The target is a SPOR domain-containing protein from Aeromonas. Its binding site combines a short strand, an adjoining loop and helix, and a second loop near the C-terminus.

Target sequence: DREQVIDQKAERERMEREIRAELERERAEAARAKAATQTAQTAAVDGGRYMMQCAALRSQDSAESLKARIAFTAGLSSSLQVVNGAGGAVYKVMVGPFNGKAAADAANRKLQGSGISGCIPKKG

The binder is a nanobody, which starts as: QVQLQESGGGLVQAGGSLRLSCTASGRTFSTKAFGWFRQAPGKDREFVAAIAWRFPLTDNAGSVKGRFTISRDNAKNTVYLQMNSLKPEDTAVYYCAASSIAFFVDADAYDYWGQGTQVTVSS

Every structure and outcome here is computed, and none is measured. Numbering is sequential along each chain, without an antibody scheme. Each design is built on and compared with the parent sequence, the best one so far.

What happens with the swaps D59T and V105Y? In the binder's CDR2, D59 hydrogen bonds to the backbone of target R58 and S59, while V105 in CDR3 rests against target L57 and R58.

The design ranks far worse, and no reliable binding pose emerges. Threonine probably cannot reproduce the aspartate's bonds, though the tyrosine may contribute.

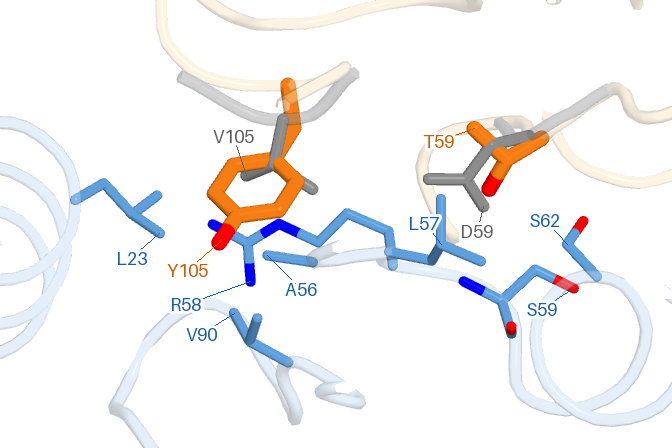
D59T and V105Y laid onto the parent pose near target L57, R58 and S59, with old side chains gray, new ones orange and target residues blue. Throughout, dashed lines are the polar contacts of just the one model drawn; only those that persist from model to model count as bonds in the text.

Neither D106 nor A109 in CDR3 touches the target consistently. What do D106N and A109Q do?

Predicted binding is essentially unchanged, and the parent sequence stays. The pose shifts, but neither amide finds a lasting partner, which may be why they matter little.

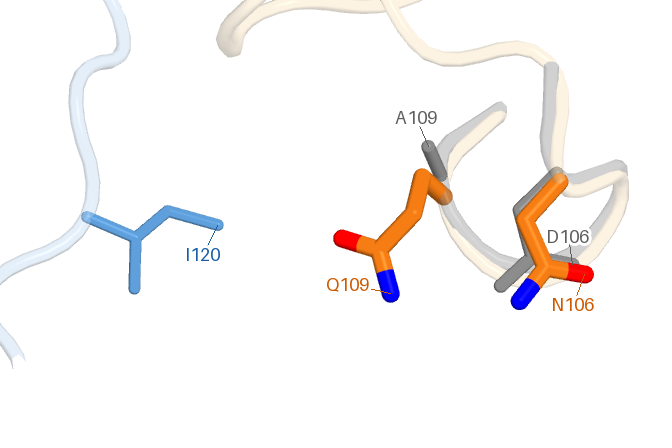
D106N and A109Q, with the old binder laid onto the new pose and target I120 shown.

In CDR2, F55 lies against target L66, R69, G115 and I116, and binder L57 against target S62 and L66. How do F55Y and L57Y fare?

The predicted loss is large, and the binder cannot be placed with confidence. Added bulk and hydroxyls may fit poorly around target L66, but the two swaps cannot be judged separately.

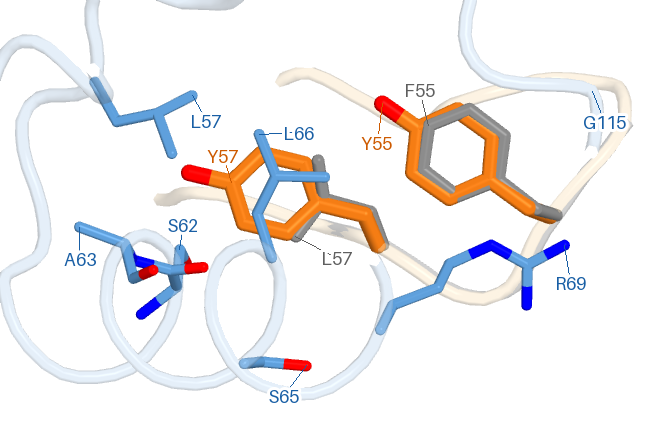
F55Y and L57Y laid onto the parent pose near target S62, L66 and R69.

K32 in CDR1 touches target S117, and F103 in CDR3 only grazes target A56 and L57. What follows from K32E with F103D?

This design ranks better and becomes the parent sequence. E32 hydrogen bonds to target S117 and touches G118, while D103 brushes target Q53 and A56. The pose shifts, and binder A102 and F104 gain backbone bonds with the backbone of target A56. That strand-like pairing may explain the gain, which belongs to the swaps jointly.

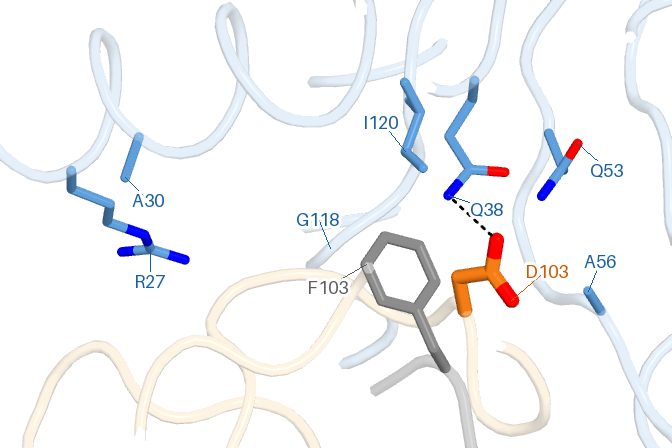
F103D near target Q53, A56, G118 and I120.

Besides its backbone bond, binder F104 sits against target A55 and L57. What is the effect of F104L?

Predicted binding is sharply reduced. Leucine keeps the backbone bond and the contact with target L57 but loses A55, and binder A102 loses a backbone bond to target G118. The broad ring probably helps seat the loop.

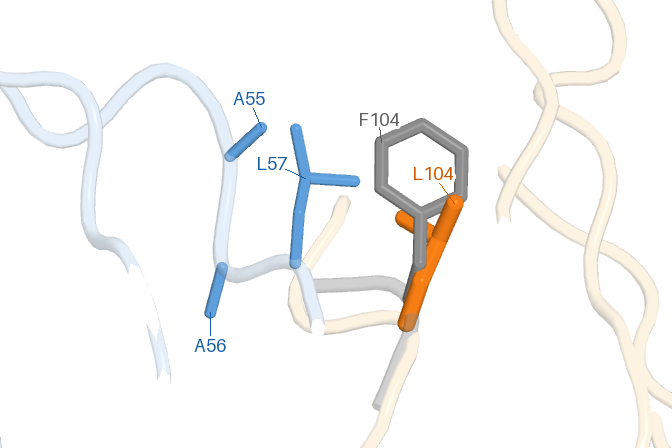
F104L beside target A55, A56 and L57.

I101 in CDR3 leans on target I120. How does I101T compare?

It brings a large predicted gain and is carried forward. Threonine still touches target I120, and binder A102 and D103 settle against target A55 and A56, respectively. Binder F55 leaves target R69, and binder F104 leaves target A55. A smaller, more polar branched residue may let the loop sit better, though the contacts hardly explain the size of the gain.

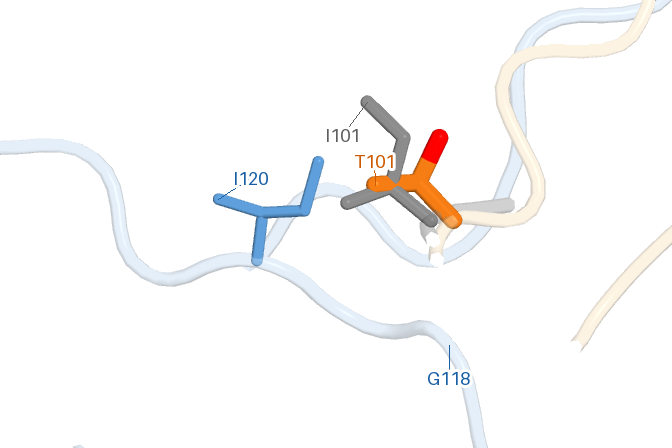
I101T near target G118 and I120, with the old binder laid onto the new pose.

Binder F104 and V105 both touch target L57, and V105 also meets target R58. What about F104M with V105I?

The predicted effect is strongly negative, with no dependable pose. Both side chains stay hydrophobic, so shape probably matters at one or both positions.

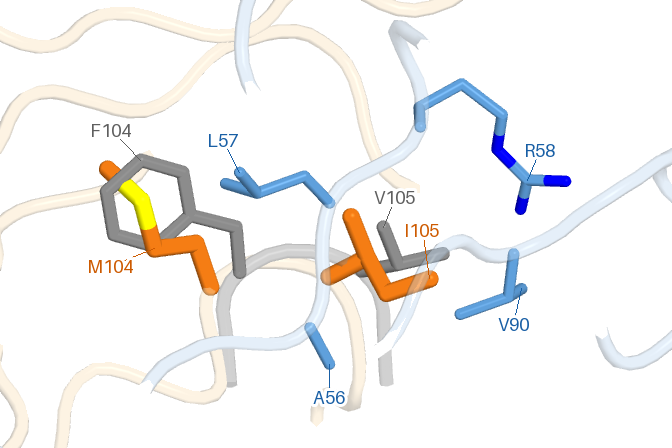
F104M and V105I near target A56, L57, R58 and V90.

Binder E32 hydrogen bonds to target S117, and binder T101 touches target I120. Where do E32K and T101L leave the design?

It ranks far worse. Lysine stays against target S117 and G118 without the hydrogen bond, and leucine still meets target I120. The missing bond, the loss of the compact threonine, or both could be responsible.

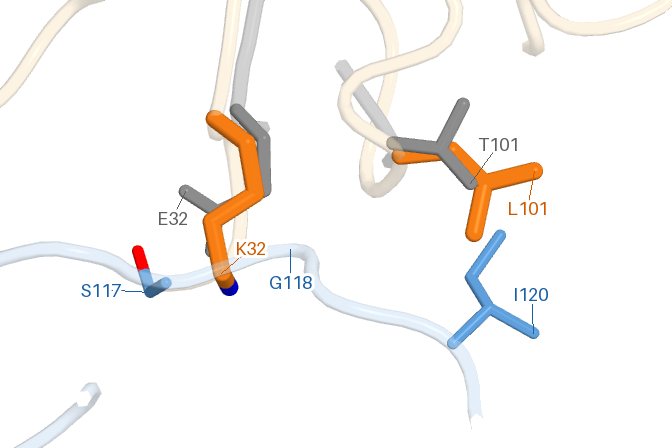
E32K and T101L with target S117, G118 and I120.

What if E32N changes that same partner of target S117, while L57F replaces the binder leucine lying against target L57, S62 and L66?

A large predicted loss follows. N32 bonds to target S117, including its backbone, and F57 keeps the leucine's contacts and adds target Q8. However, binder A102 and D103 lose their packing against target A55 and A56, suggesting that the pair unsettles CDR3.

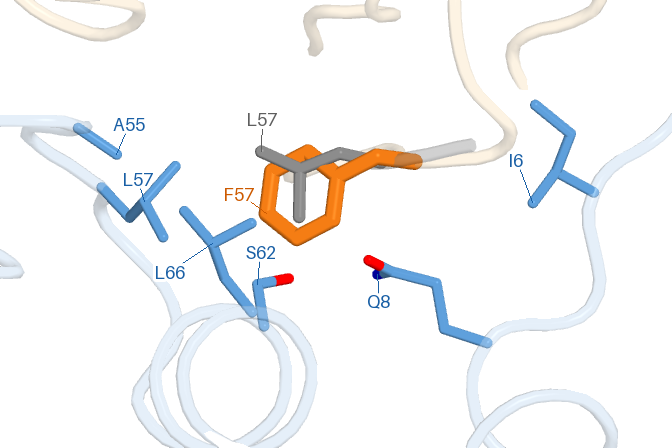
L57F among target Q8, L57, S62 and L66.

Binder F55 now touches target L66, I116 and S117, and binder V105 touches target L57 and R58. How does F55Y with V105F rank?

It ranks about level with the parent sequence and is not kept. Y55 retains only target I116, whereas F105 adds target A56 and V90. Gains and losses may cancel, and both swaps appear tolerable in this combination.

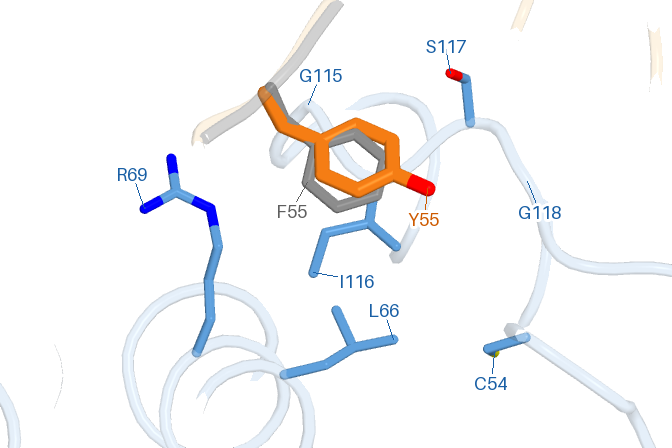
F55Y near target L66, R69, I116 and S117.

Binder T101 rests on target I120, and binder D103 on target A56. What comes of T101L with D103Q?

Predicted binding is reduced. Yet L101 adds target G118, and Q103 hydrogen bonds to target Q53 and the backbone of A56. These richer contacts do not explain the result; giving up threonine or the negative charge may cost more than they return.

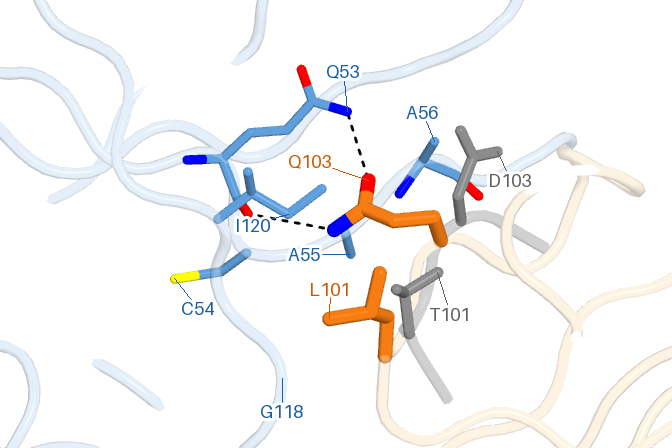
T101L and D103Q near target Q53, A56, G118 and I120.

Binder A102 touches target A55 and pairs with the backbone of A56, while A107, also in CDR3, has no stable contact. What do A102L and A107P bring?

The predicted effect is positive, and both swaps enter the parent sequence. L102 keeps the alanine's contacts and adds target C54 and G118, and binder F55 regains target R69. P107 has no stable contact either. Leucine may fill spare room and proline may stiffen the loop, but their shares are unknown.

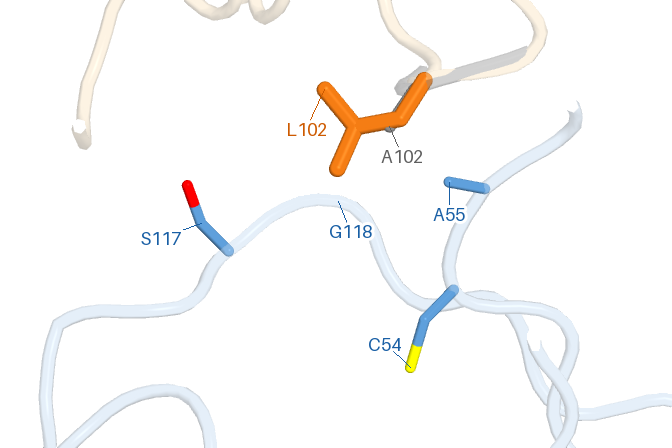
A102L beside target C54, A55 and G118.

With binder T101 still on target I120 and binder D103 on target A56, how do T101S and D103N perform?

The design ranks worse. Serine touches target G118 instead of I120, and N103 bonds to target Q53 and the backbone of A56. Elsewhere, binder D59 loses a hydrogen bond to target S62. Threonine's methyl group or aspartate's charge may help hold the parent arrangement.

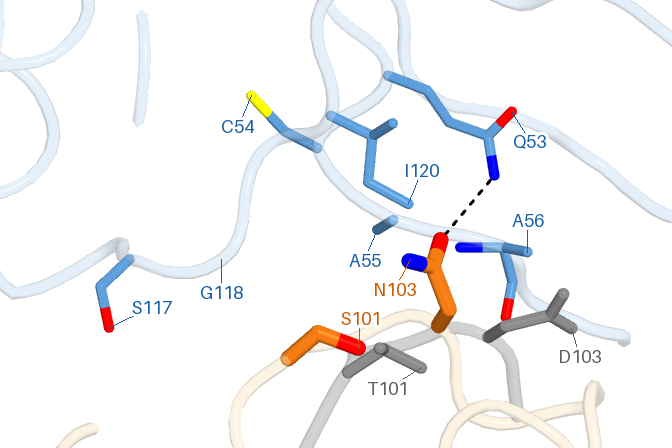
T101S and D103N near target Q53, A56, G118 and I120.

Binder D59 touches target L57 and hydrogen bonds to target S62 and the backbone of R58 and S59. What does D59F do alone?

Predicted binding falls steeply, leaving no trustworthy pose. A phenyl ring cannot accept those hydrogen bonds and probably crowds the target loop.

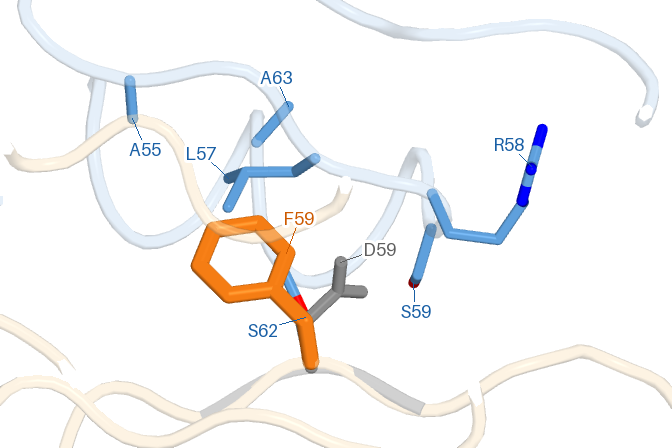
D59F laid onto the parent pose near target R58, S59 and S62.

How does D59S fare, putting a small hydroxyl side chain against the same target loop?

It too ranks far worse. Serine keeps the bonds to the backbone of target R58 and S59, but loses the bond to S62 and the packing against R58 and S62. The salt bridge from binder K65 to target D61 also disappears. Reproducing only part of the aspartate's network seems insufficient.

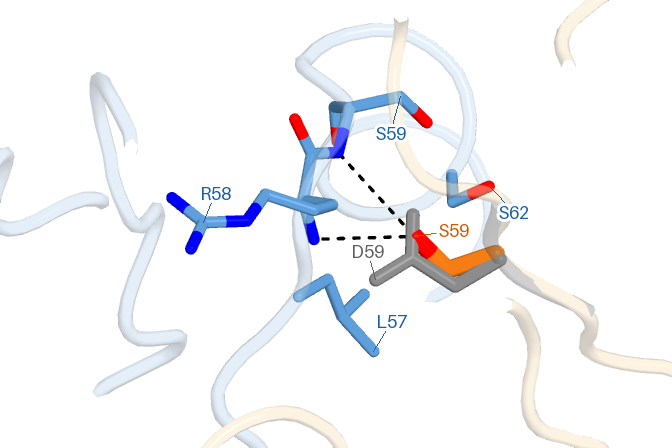
D59S near target R58, S59 and S62, with the old binder laid onto the new pose.

And D59V, which sets a small branched side chain where the aspartate meets target R58, S59 and S62?

The result is a large predicted loss, without a convincing pose. Valine is close to aspartate in size, so the missing polar group is the likely cause.

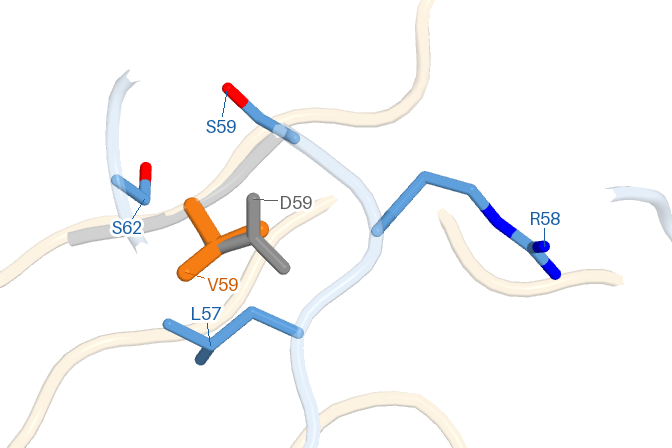
D59V laid onto the parent pose near target L57, R58, S59 and S62.

Binder E32 bonds to target S117, and binder D59 to target R58, S59 and S62. What happens with E32Y and D59Y?

The predicted effect is strongly negative, and the binder's placement becomes uncertain. Losing D59 could suffice, judging from the single swaps, so the effect of E32Y remains unknown.

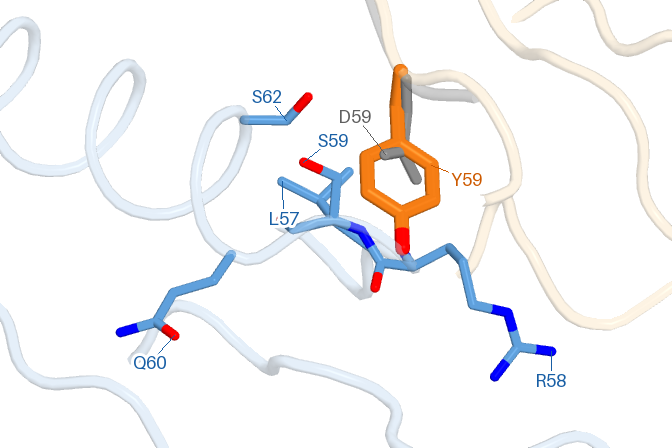
D59Y laid onto the parent pose near target R58, S59, Q60 and S62.

The best design overall carries K32E, I101T, A102L, F103D and A107P, and ranks far better than the start, with a confidently predicted interface.

Its sequence: QVQLQESGGGLVQAGGSLRLSCTASGRTFSTEAFGWFRQAPGKDREFVAAIAWRFPLTDNAGSVKGRFTISRDNAKNTVYLQMNSLKPEDTAVYYCAASSTLDFVDPDAYDYWGQGTQVTVSS

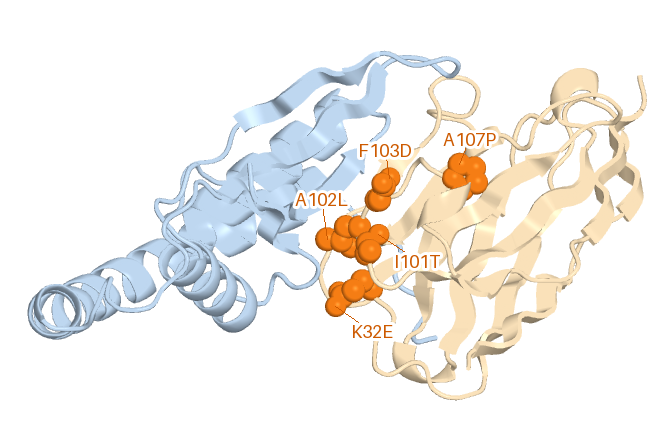
The final complex, with the target pale blue, the binder pale orange and side chains that differ from the start as orange spheres.

The predictions favor, most clearly, aspartate at binder position 59, bonding to target S62 and the backbone of R58 and S59. Nearby, binder F55 and L57 give hydrophobic cover to target L66, and binder K65 pairs with target D61. Framework residues also meet the target's N-terminus in the final model, but no swap tests them.

In CDR3, they favor backbone pairing with target A56, supported by a compact threonine at 101 and phenylalanine at 104, with a hydrophobic residue at 105 against target L57 and R58. Glutamate at binder 32, facing target S117, is favored together with aspartate at 103, and leucine at 102 together with proline at 107.

They argue against replacing binder D59, trading the F104 ring for an aliphatic chain, or placing a larger hydrophobic residue at 101. Aromatics at binder 57 also look unfavorable, though they appear only in paired swaps. Extra contacts alone do not ensure better predicted binding.